# Fitting a nanobody to an acidic face of a peptidase C39 domain protein

A surface that mixes carboxylates, exposed backbone and hydrophobic side chains poses a chemical problem: a binder must cover the greasy parts while replacing the water it strips from the polar ones. Here that surface belonged to a peptidase C39 domain-containing protein from Chryseobacterium, and the binder was a nanobody. All structures and effects on binding were computed predictions, not measurements.

Target sequence: MIGKYEYLLSFNFLLNKFVKQHKKAGKIRDYNIPIEDYNFYSFYNILQNDFDIESMVVRLDDWNDIEELSFPAIAFLKINGGIFVLMHDYRDGKVFWESKEYGKQVNTFSLFKKISDQVFLIS

Starting nanobody: QLQLVESGGGLVQAGGSMRLSCAASGSIAIGAVGWHRQAPGKQRELVAAILRTSTSYDDSVKGRFTISRDNTKNTVYLQMNSLKVEDTAVYYCARYRKRTGDPRYWGQGTQVTVSS

Folding the sequences together gives this model.
């Protein structure tokens, strides 16, 4: 599953899906970022500079604020050494997310809280 | 339908303070709000955001700006202290949409000018 370029596939997977949902664009270019730039800031900068998509990185100090997130959102999960994922929705106490590594997933809110770092990029 | 109205901008000396207001009209709760600013010749940037209780700030304003809300007035505030000339911009409030297809709501903007 994890190879030397797997973070690039994951990064571009998430970026493509996020941009497509905001701009209805077809395939976007693939980005080649160094591993140290695999972070929320790189998503923020590319979205702003290359796609004119305003976003923000938020920390949920109160988990009840999950109901206020805009979707799609980018999140970071503390599983398998840490991965970024695309959250599609929160409804009926369940979090719907997707990643290149794990495909489409559904977690209970209780489980999601245990694995999330509480930081989200939203638009 | 929601309308957002910013107020409170104007001219202030560096080191001074100013409070901006973003009031929502109509029957819809204001919800999650971000304050954005755009300086001449620059891209619009997020300054601060508030969900129900959680807040986030750009590093350039941490410790100087405070975002808050009063749900009884359906209003979000941005308290700006220790203002610098580089804070000069048009400030906009925006309600964040829950889904891509939801309406995006922006205020009209209020000018903040910080003189040296």
């Amino acid at each position: 599953m994890i190879g030397k370029y797997e973070y690039l596939l994951s990064f571009n997977f998430l970026l493509n899906k996020f941009v497509k949902q905001h701009k209805k664009a077809g395939k976007i270019r693939d980005y080649n970022i160094p591993i140290e730039d695999y972070n929320f800031y790189s998503f923020y900068n590319i979205l702003q500079n290359d796609f004119d998509i305003e976003s923000m990185v938020v920390r949920l100090d109160d988990w009840n604020d999950i109901e206020e997130l805009s979707f799609p959102a980018i999140a970071f999960l503390k599983i398998n050494g840490g991965i970024f994922v695309l959250m599609h929705d929160y409804r009926d106490g369940k979090v719907f997310w997707e990643s290149k590594e794990y495909g489409k997933q559904v977690n209970t809110f209780s489980l999601f809280k245990k694995i999330s770092d509480q930081v989200f990029l939203i638009s | 339908q929601l309308q957002l109205v910013e107020s409170g901008g104007g001219l202030v000396q560096a080191g001074g303070s100013m409070r901006l207001s973003c009031a929502a009209s109509g029957s819809i709760a204001i919800g999650a709000v971000g304050w954005h600013r755009q300086a001449p010749g620059k891209q619009r940037e997020l300054v601060a955001a508030i969900l129900r209780t959680s807040t986030s700030y750009d590093d350039s304003v941490k410790g100087r700006f405070t975002i808050s809300r009063d749900n009884t007035k359906n209003t979000v505030y941005l308290q700006m202290n220790s203002l610098k000339v580089e804070d000069t911009a048009v400030y906009y409030c925006a309600r964040y949409r829950k889904r891509t297809g939801d309406p995006r709501y922006w205020g009209q903007g209020t000018q903040v000018t910080v003189s040296s």

Residues are numbered sequentially along each chain, not by an antibody scheme. Initially, the binder's CDR2 lay around target Asp65, its framework met Glu54 and Met56, and its CDR3 reached Asp89 and Ile122. Each variant was made from the best design so far, called the working design.

## Y96K

Y96K, in CDR3, gave a far better predicted binder. Binder Tyr96 had rested against target Met56 and Ile122. Lysine kept the Ile122 contact and hydrogen-bonded to the backbone of target Ser123, while binder His36 gained a bond to target Glu54. A flexible, positive donor probably suited this spot better than an aromatic ring. The edit was carried forward.

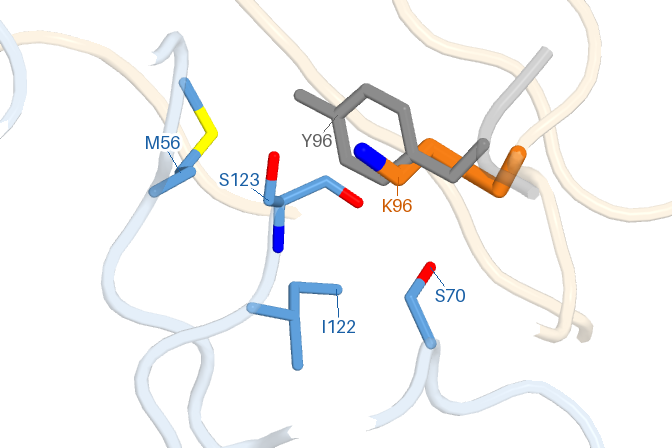
Y96K beside target Met56, Ile122 and Ser123, with the old side chain gray, the new one orange and target residues blue. Each close-up shows one of several predicted models, with close polar atoms joined by dashes; the text counts only contacts that most of the models share.

## S54K

With S54K, in CDR2, predicted affinity decreased sharply. Binder Ser54 had hydrogen-bonded to target Asp65 and the backbone of Asp61, whereas the variant could not be placed reliably. Despite the nearby acids, lysine may have been too long for this close fit. Serine stayed.

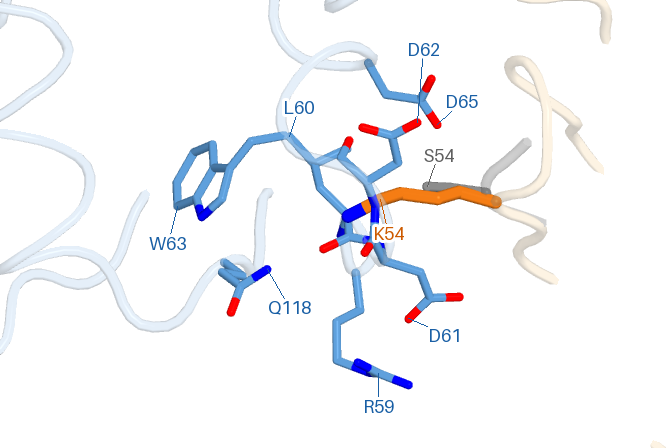
S54K overlaid on the earlier pose, near target Asp61, Asp62 and Asp65.

## T53A

The CDR2 edit T53A was computed to be unfavorable and was dropped. Binder Thr53 had bonded to target Asp65 through both backbone and side chain. Alanine kept only the backbone bond, suggesting that the hydroxyl was a useful partner for the carboxylate.

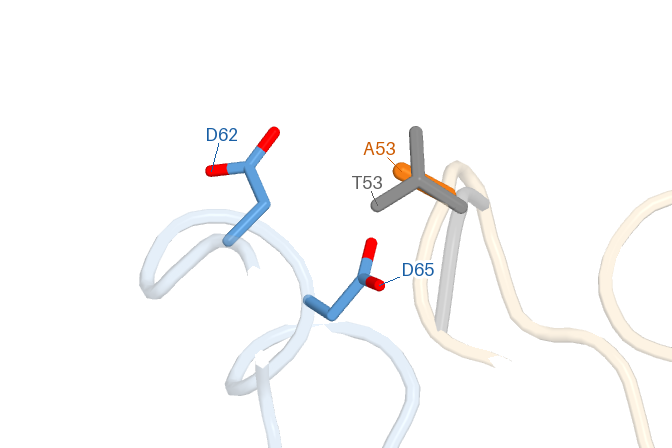
T53A with target Asp62 and Asp65.

## T100P

T100P, in CDR3, left predicted affinity about the same. Proline lost binder Thr100's hydrogen bonds to the backbones of target Gln21 and Phe71, but lay against Gln21, His22 and Pro72. New contacts from binder Lys98 and Arg99 may have compensated. The edit was not adopted.

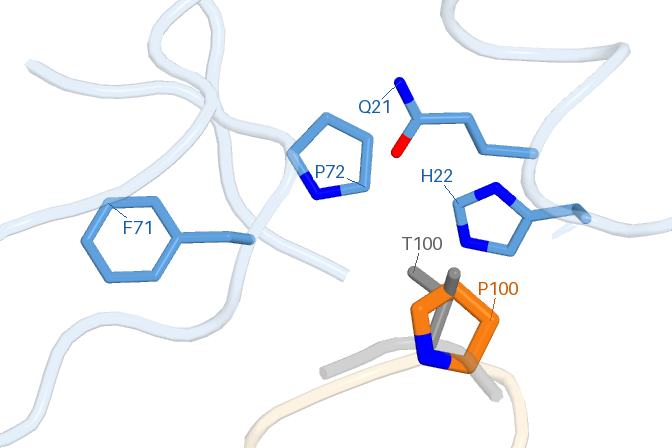
T100P among target Gln21, His22, Phe71 and Pro72.

## R52Y/K98R

Together, R52Y in CDR2 and K98R in CDR3 made a much poorer predicted binder. The backbone of binder Arg52 had bonded to target Asp65 and Glu68, and that of binder Lys98 to target Phe71. The variant had no dependable binding geometry, and this result could not separate the edits. Neither was kept.

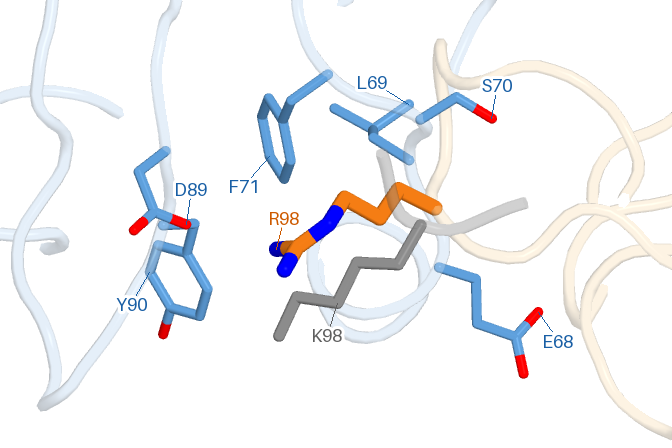
K98R overlaid on the earlier pose, near target Glu68, Phe71 and Tyr90.

## S56A

Predicted affinity increased with S56A, in CDR2. Alanine gave up binder Ser56's hydrogen bond to the backbone of target Val57 but still nestled against target Met56 and Val58. Binder Gln43 and Arg44 also gained bonds to target Gln48. A methyl group plausibly matched the hydrophobic patch better than a hydroxyl, and the edit joined the working design.

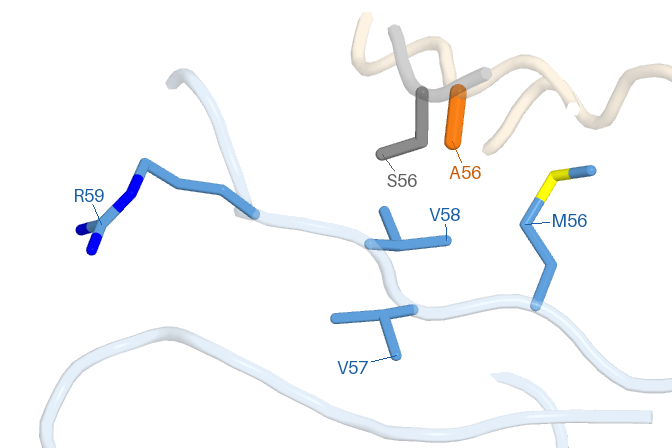
S56A against target Met56, Val57 and Val58.

## D58N/R104E

The pair D58N/R104E was computed to be favorable, and both edits were retained. In CDR2, binder Asp58 had hydrogen-bonded to target Tyr44, while asparagine only grazed Tyr44 and Met56. In CDR3, binder Arg104 had bonded to target Ser123, while glutamate found no lasting partner. These losses did not explain the gain, and neither edit could be credited alone.

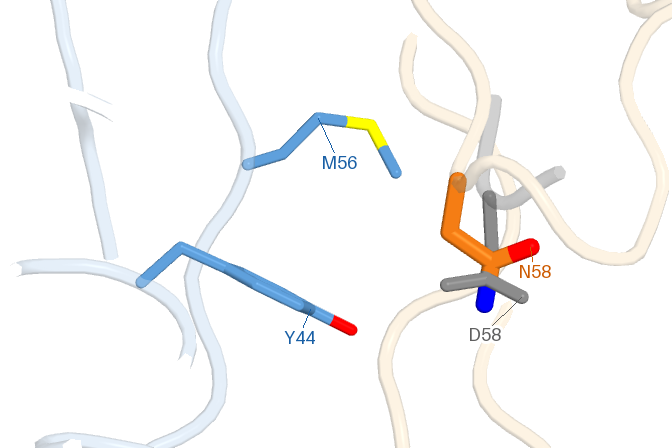
D58N with target Tyr44 and Met56.

## R99L

R99L, in CDR3, caused a large decrease in predicted affinity and was discarded. Binder Arg99 had formed a salt bridge with target Asp89, which leucine cannot do. Losing that charge pair was a likely cause, although the variant's placement was too uncertain to interpret.

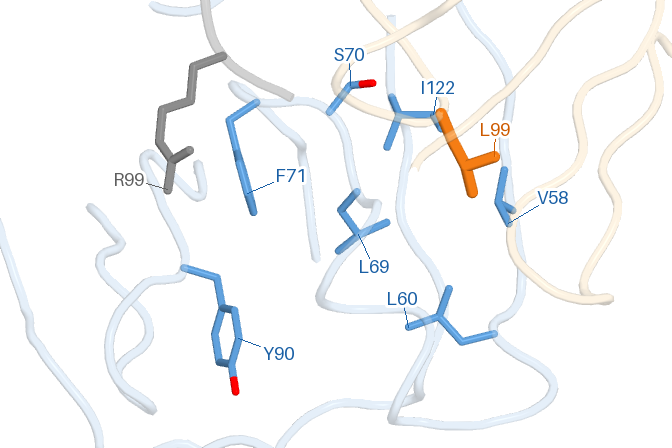
R99L overlaid on the earlier pose, with target Leu69, Phe71 and Tyr90.

## K96R

K96R produced a poorer predicted binder, so lysine remained. Arginine preserved the bond to the target's Ser123 backbone and added one to Ser70. Among other shifts, however, binder Arg97 lost its backbone bond to Ser70, and binder His36 and Leu46 lost packing against target Glu54 and Ser55. The broader guanidinium group may have unsettled the surrounding fit.

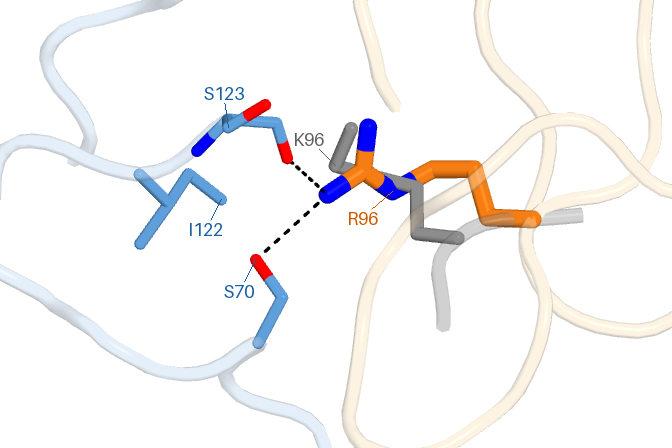
K96R beside target Ser70, Ile122 and Ser123.

## T53G/K96R

Combining T53G with K96R was computed to be unfavorable, and the working design stood. Binder Gly53 held target Asp65 through its backbone only, while binder Arg96 again bonded to target Ser70 and Ser123. Both changes echoed earlier setbacks, though their shares here were unknown.

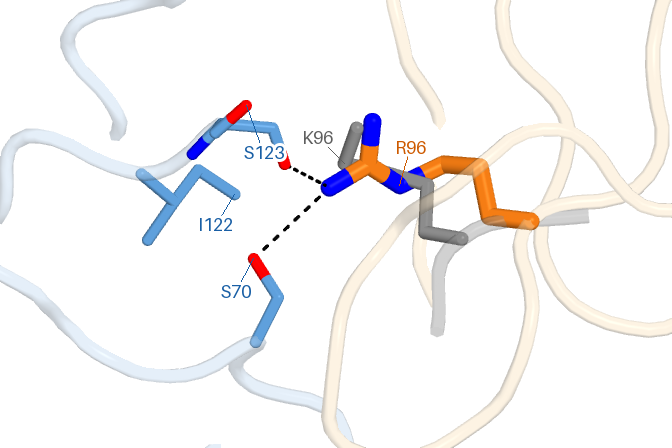
K96R in the paired variant, with target Ser70, Ile122 and Ser123.

## S54Y/Y57F

Predicted affinity fell steeply with the CDR2 pair S54Y/Y57F, which was rejected. Binder Ser54 had touched target Leu60 and bonded to Asp61 and Asp65, whereas binder Tyr57 only brushed target Met56. No trustworthy complex emerged. Crowding at binder position 54 would fit the S54K result, but Y57F was not tested alone.

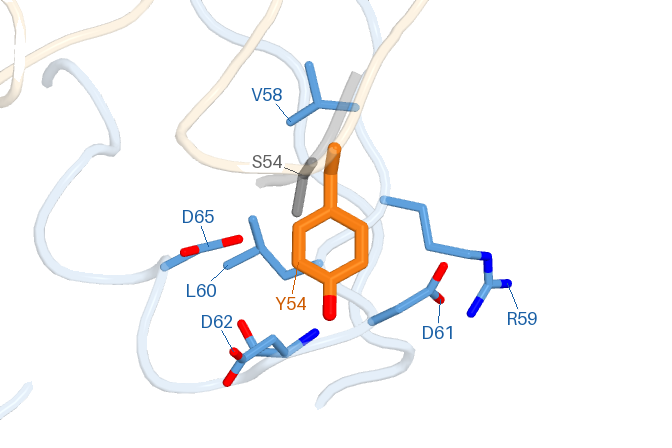
S54Y overlaid on the earlier pose, near target Leu60, Asp61 and Asp65.

## K96M

The K96M variant was a far poorer predicted binder and was set aside. Methionine lost the bond to the target's Ser123 backbone and made no persistent contact, while binder His36 lost its hold on target Glu54. Since methionine has a similar shape to lysine, the charged amine seemed to be what mattered.

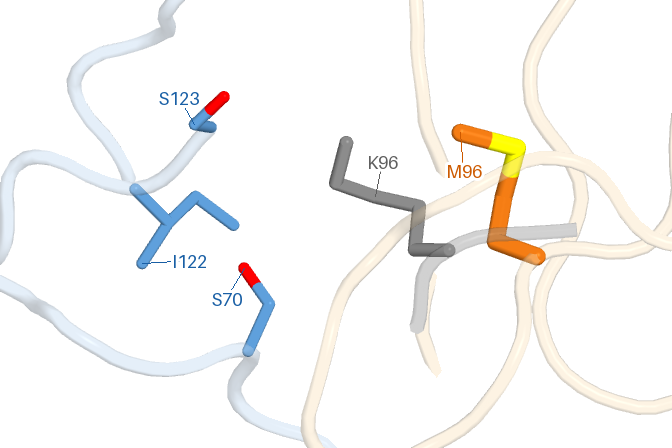
K96M near target Ser70, Ile122 and Ser123.

## A56T

A56T was computed to be strongly unfavorable, so alanine stayed. Binder Thr56 touched target Val58 and bonded to the Val57 backbone, as serine had, but lost target Met56. Binder Gln43 also lost its bonds to target Gln48. The patch apparently preferred a small nonpolar group, with threonine's branch perhaps adding a steric cost.

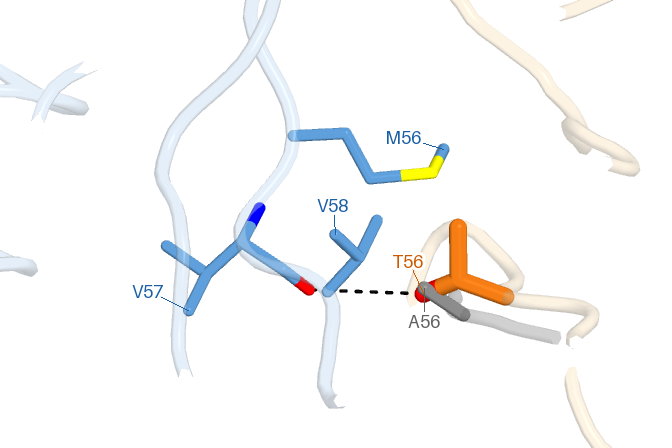
A56T against target Met56, Val57 and Val58.

## D102E

D102E, in CDR3, decreased predicted affinity greatly and was not kept. Neither binder Asp102 nor its replacement touched the target consistently, so direct contacts offered no explanation. Changes elsewhere, including loss of the bond from binder Arg97 to target Ser70, suggested an indirect effect on loop shape.

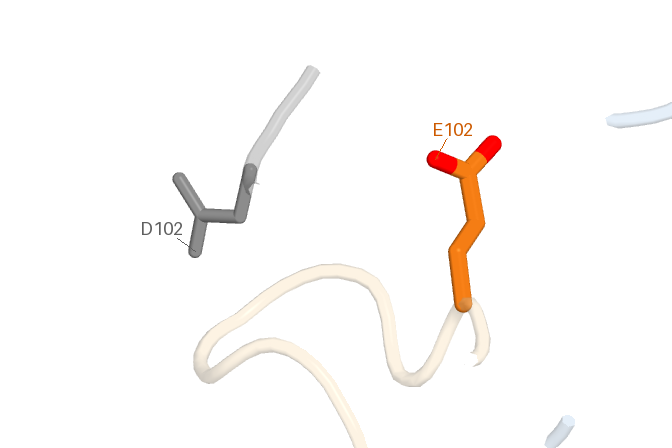
D102E with the old binder overlaid on the new pose and no target residue close enough to draw.

## K96L

K96L yielded a much poorer predicted binder and was abandoned. Leucine's side chain could not replace binder Lys96's bond to the target's Ser123 backbone, and no reliable pose was found. As with tyrosine and methionine, the missing positive donor was the probable cause.

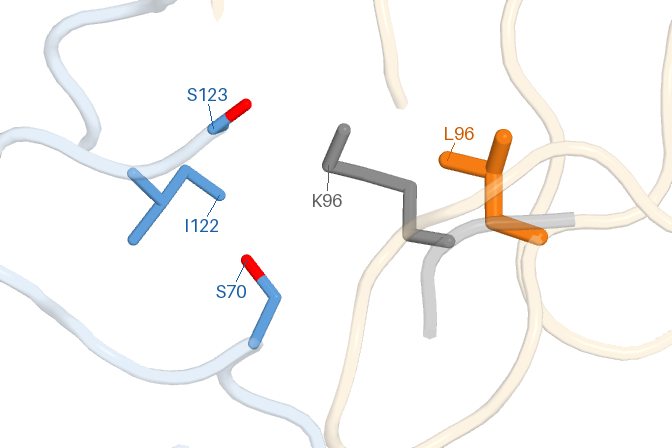
K96L with target Ser70, Ile122 and Ser123.

## Y57A

Y57A was computed to be roughly neutral and was not carried forward. Binder Tyr57 and its replacement both merely skimmed target Met56, so the ring appeared to add little. Binder Arg97 lost its bond to target Ser70 here too, making that loss alone an unlikely explanation for earlier declines.

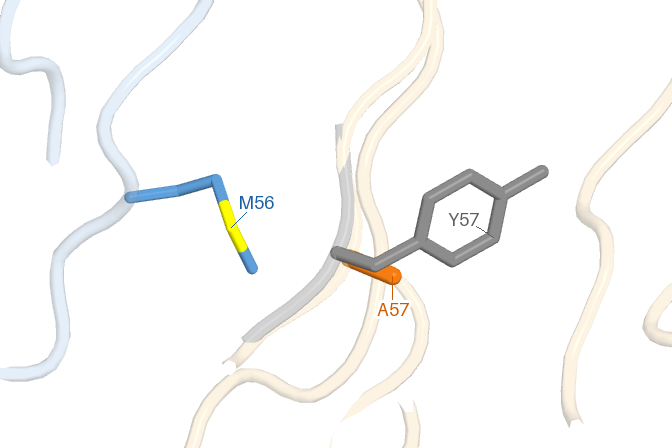
Y57A beside target Met56.

## K98R

With K98R alone, predicted affinity was essentially unchanged, and lysine was kept. Binder Arg98 preserved contacts with target Glu67 and Phe71 and added bonds to the backbones of Ile66, Leu69 and Tyr90. These may only have repaid the cost of desolvating and ordering the arginine. The result pointed to R52Y as the liability in R52Y/K98R, although the working design had since changed.

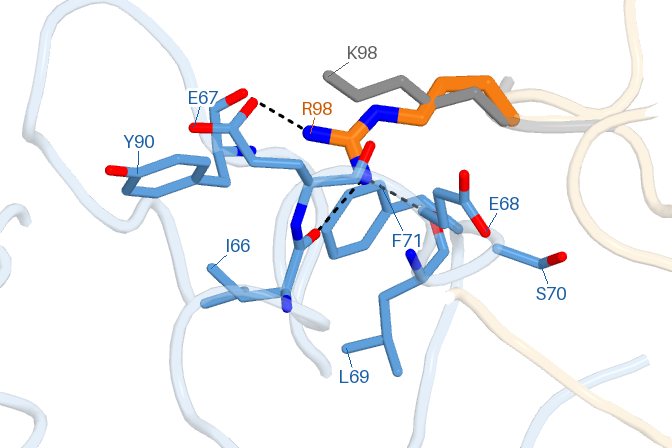
K98R among target Ile66, Glu67, Leu69, Phe71 and Tyr90.

## The resulting design

The best design carried S56A/D58N/Y96K/R104E and was a far better predicted binder than the starting nanobody.

Final sequence: QLQLVESGGGLVQAGGSMRLSCAASGSIAIGAVGWHRQAPGKQRELVAAILRTSTAYNDSVKGRFTISRDNTKNTVYLQMNSLKVEDTAVYYCARKRKRTGDPEYWGQGTQVTVSS

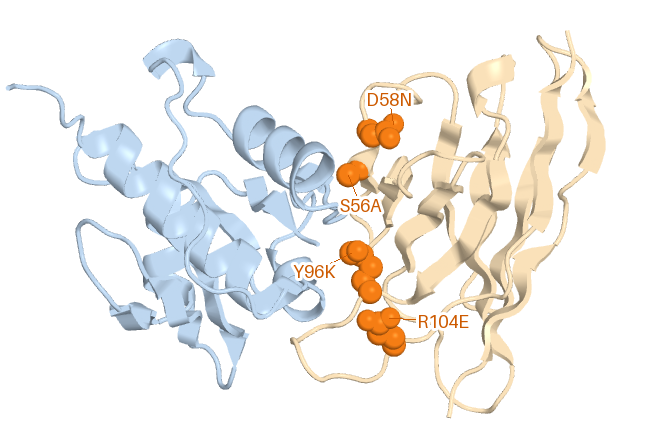
The final complex, with the target pale blue, the binder pale orange and side chains that differ from the start as orange spheres.

## What the predictions favored

In CDR3, the predictions favored precisely placed positive charges: binder Lys96 at the backbone of target Ser123, and binder Arg99 at target Asp89. In CDR2, they favored small hydroxyl residues, Thr53 and Ser54, around target Asp65, and a small nonpolar Ala56 against target Met56 and Val58. Binder Arg52 and Lys98 added backbone bonds, and the unedited framework residues His36 and Arg44 held target Glu54. Binder Asn58 and Glu104 were supported only as a pair.

On the binder, the predictions argued against bulk at position 54, hydroxyl loss at 53, hydroxyls or branching at 56, and uncharged residues at 96 or 99. Even the conservative K96R and D102E were costly, whereas positions 57, 98 and 100 each tolerated an edit. Side-chain size and placement were better guides to predicted affinity than extra hydrogen bonds or positive charge alone.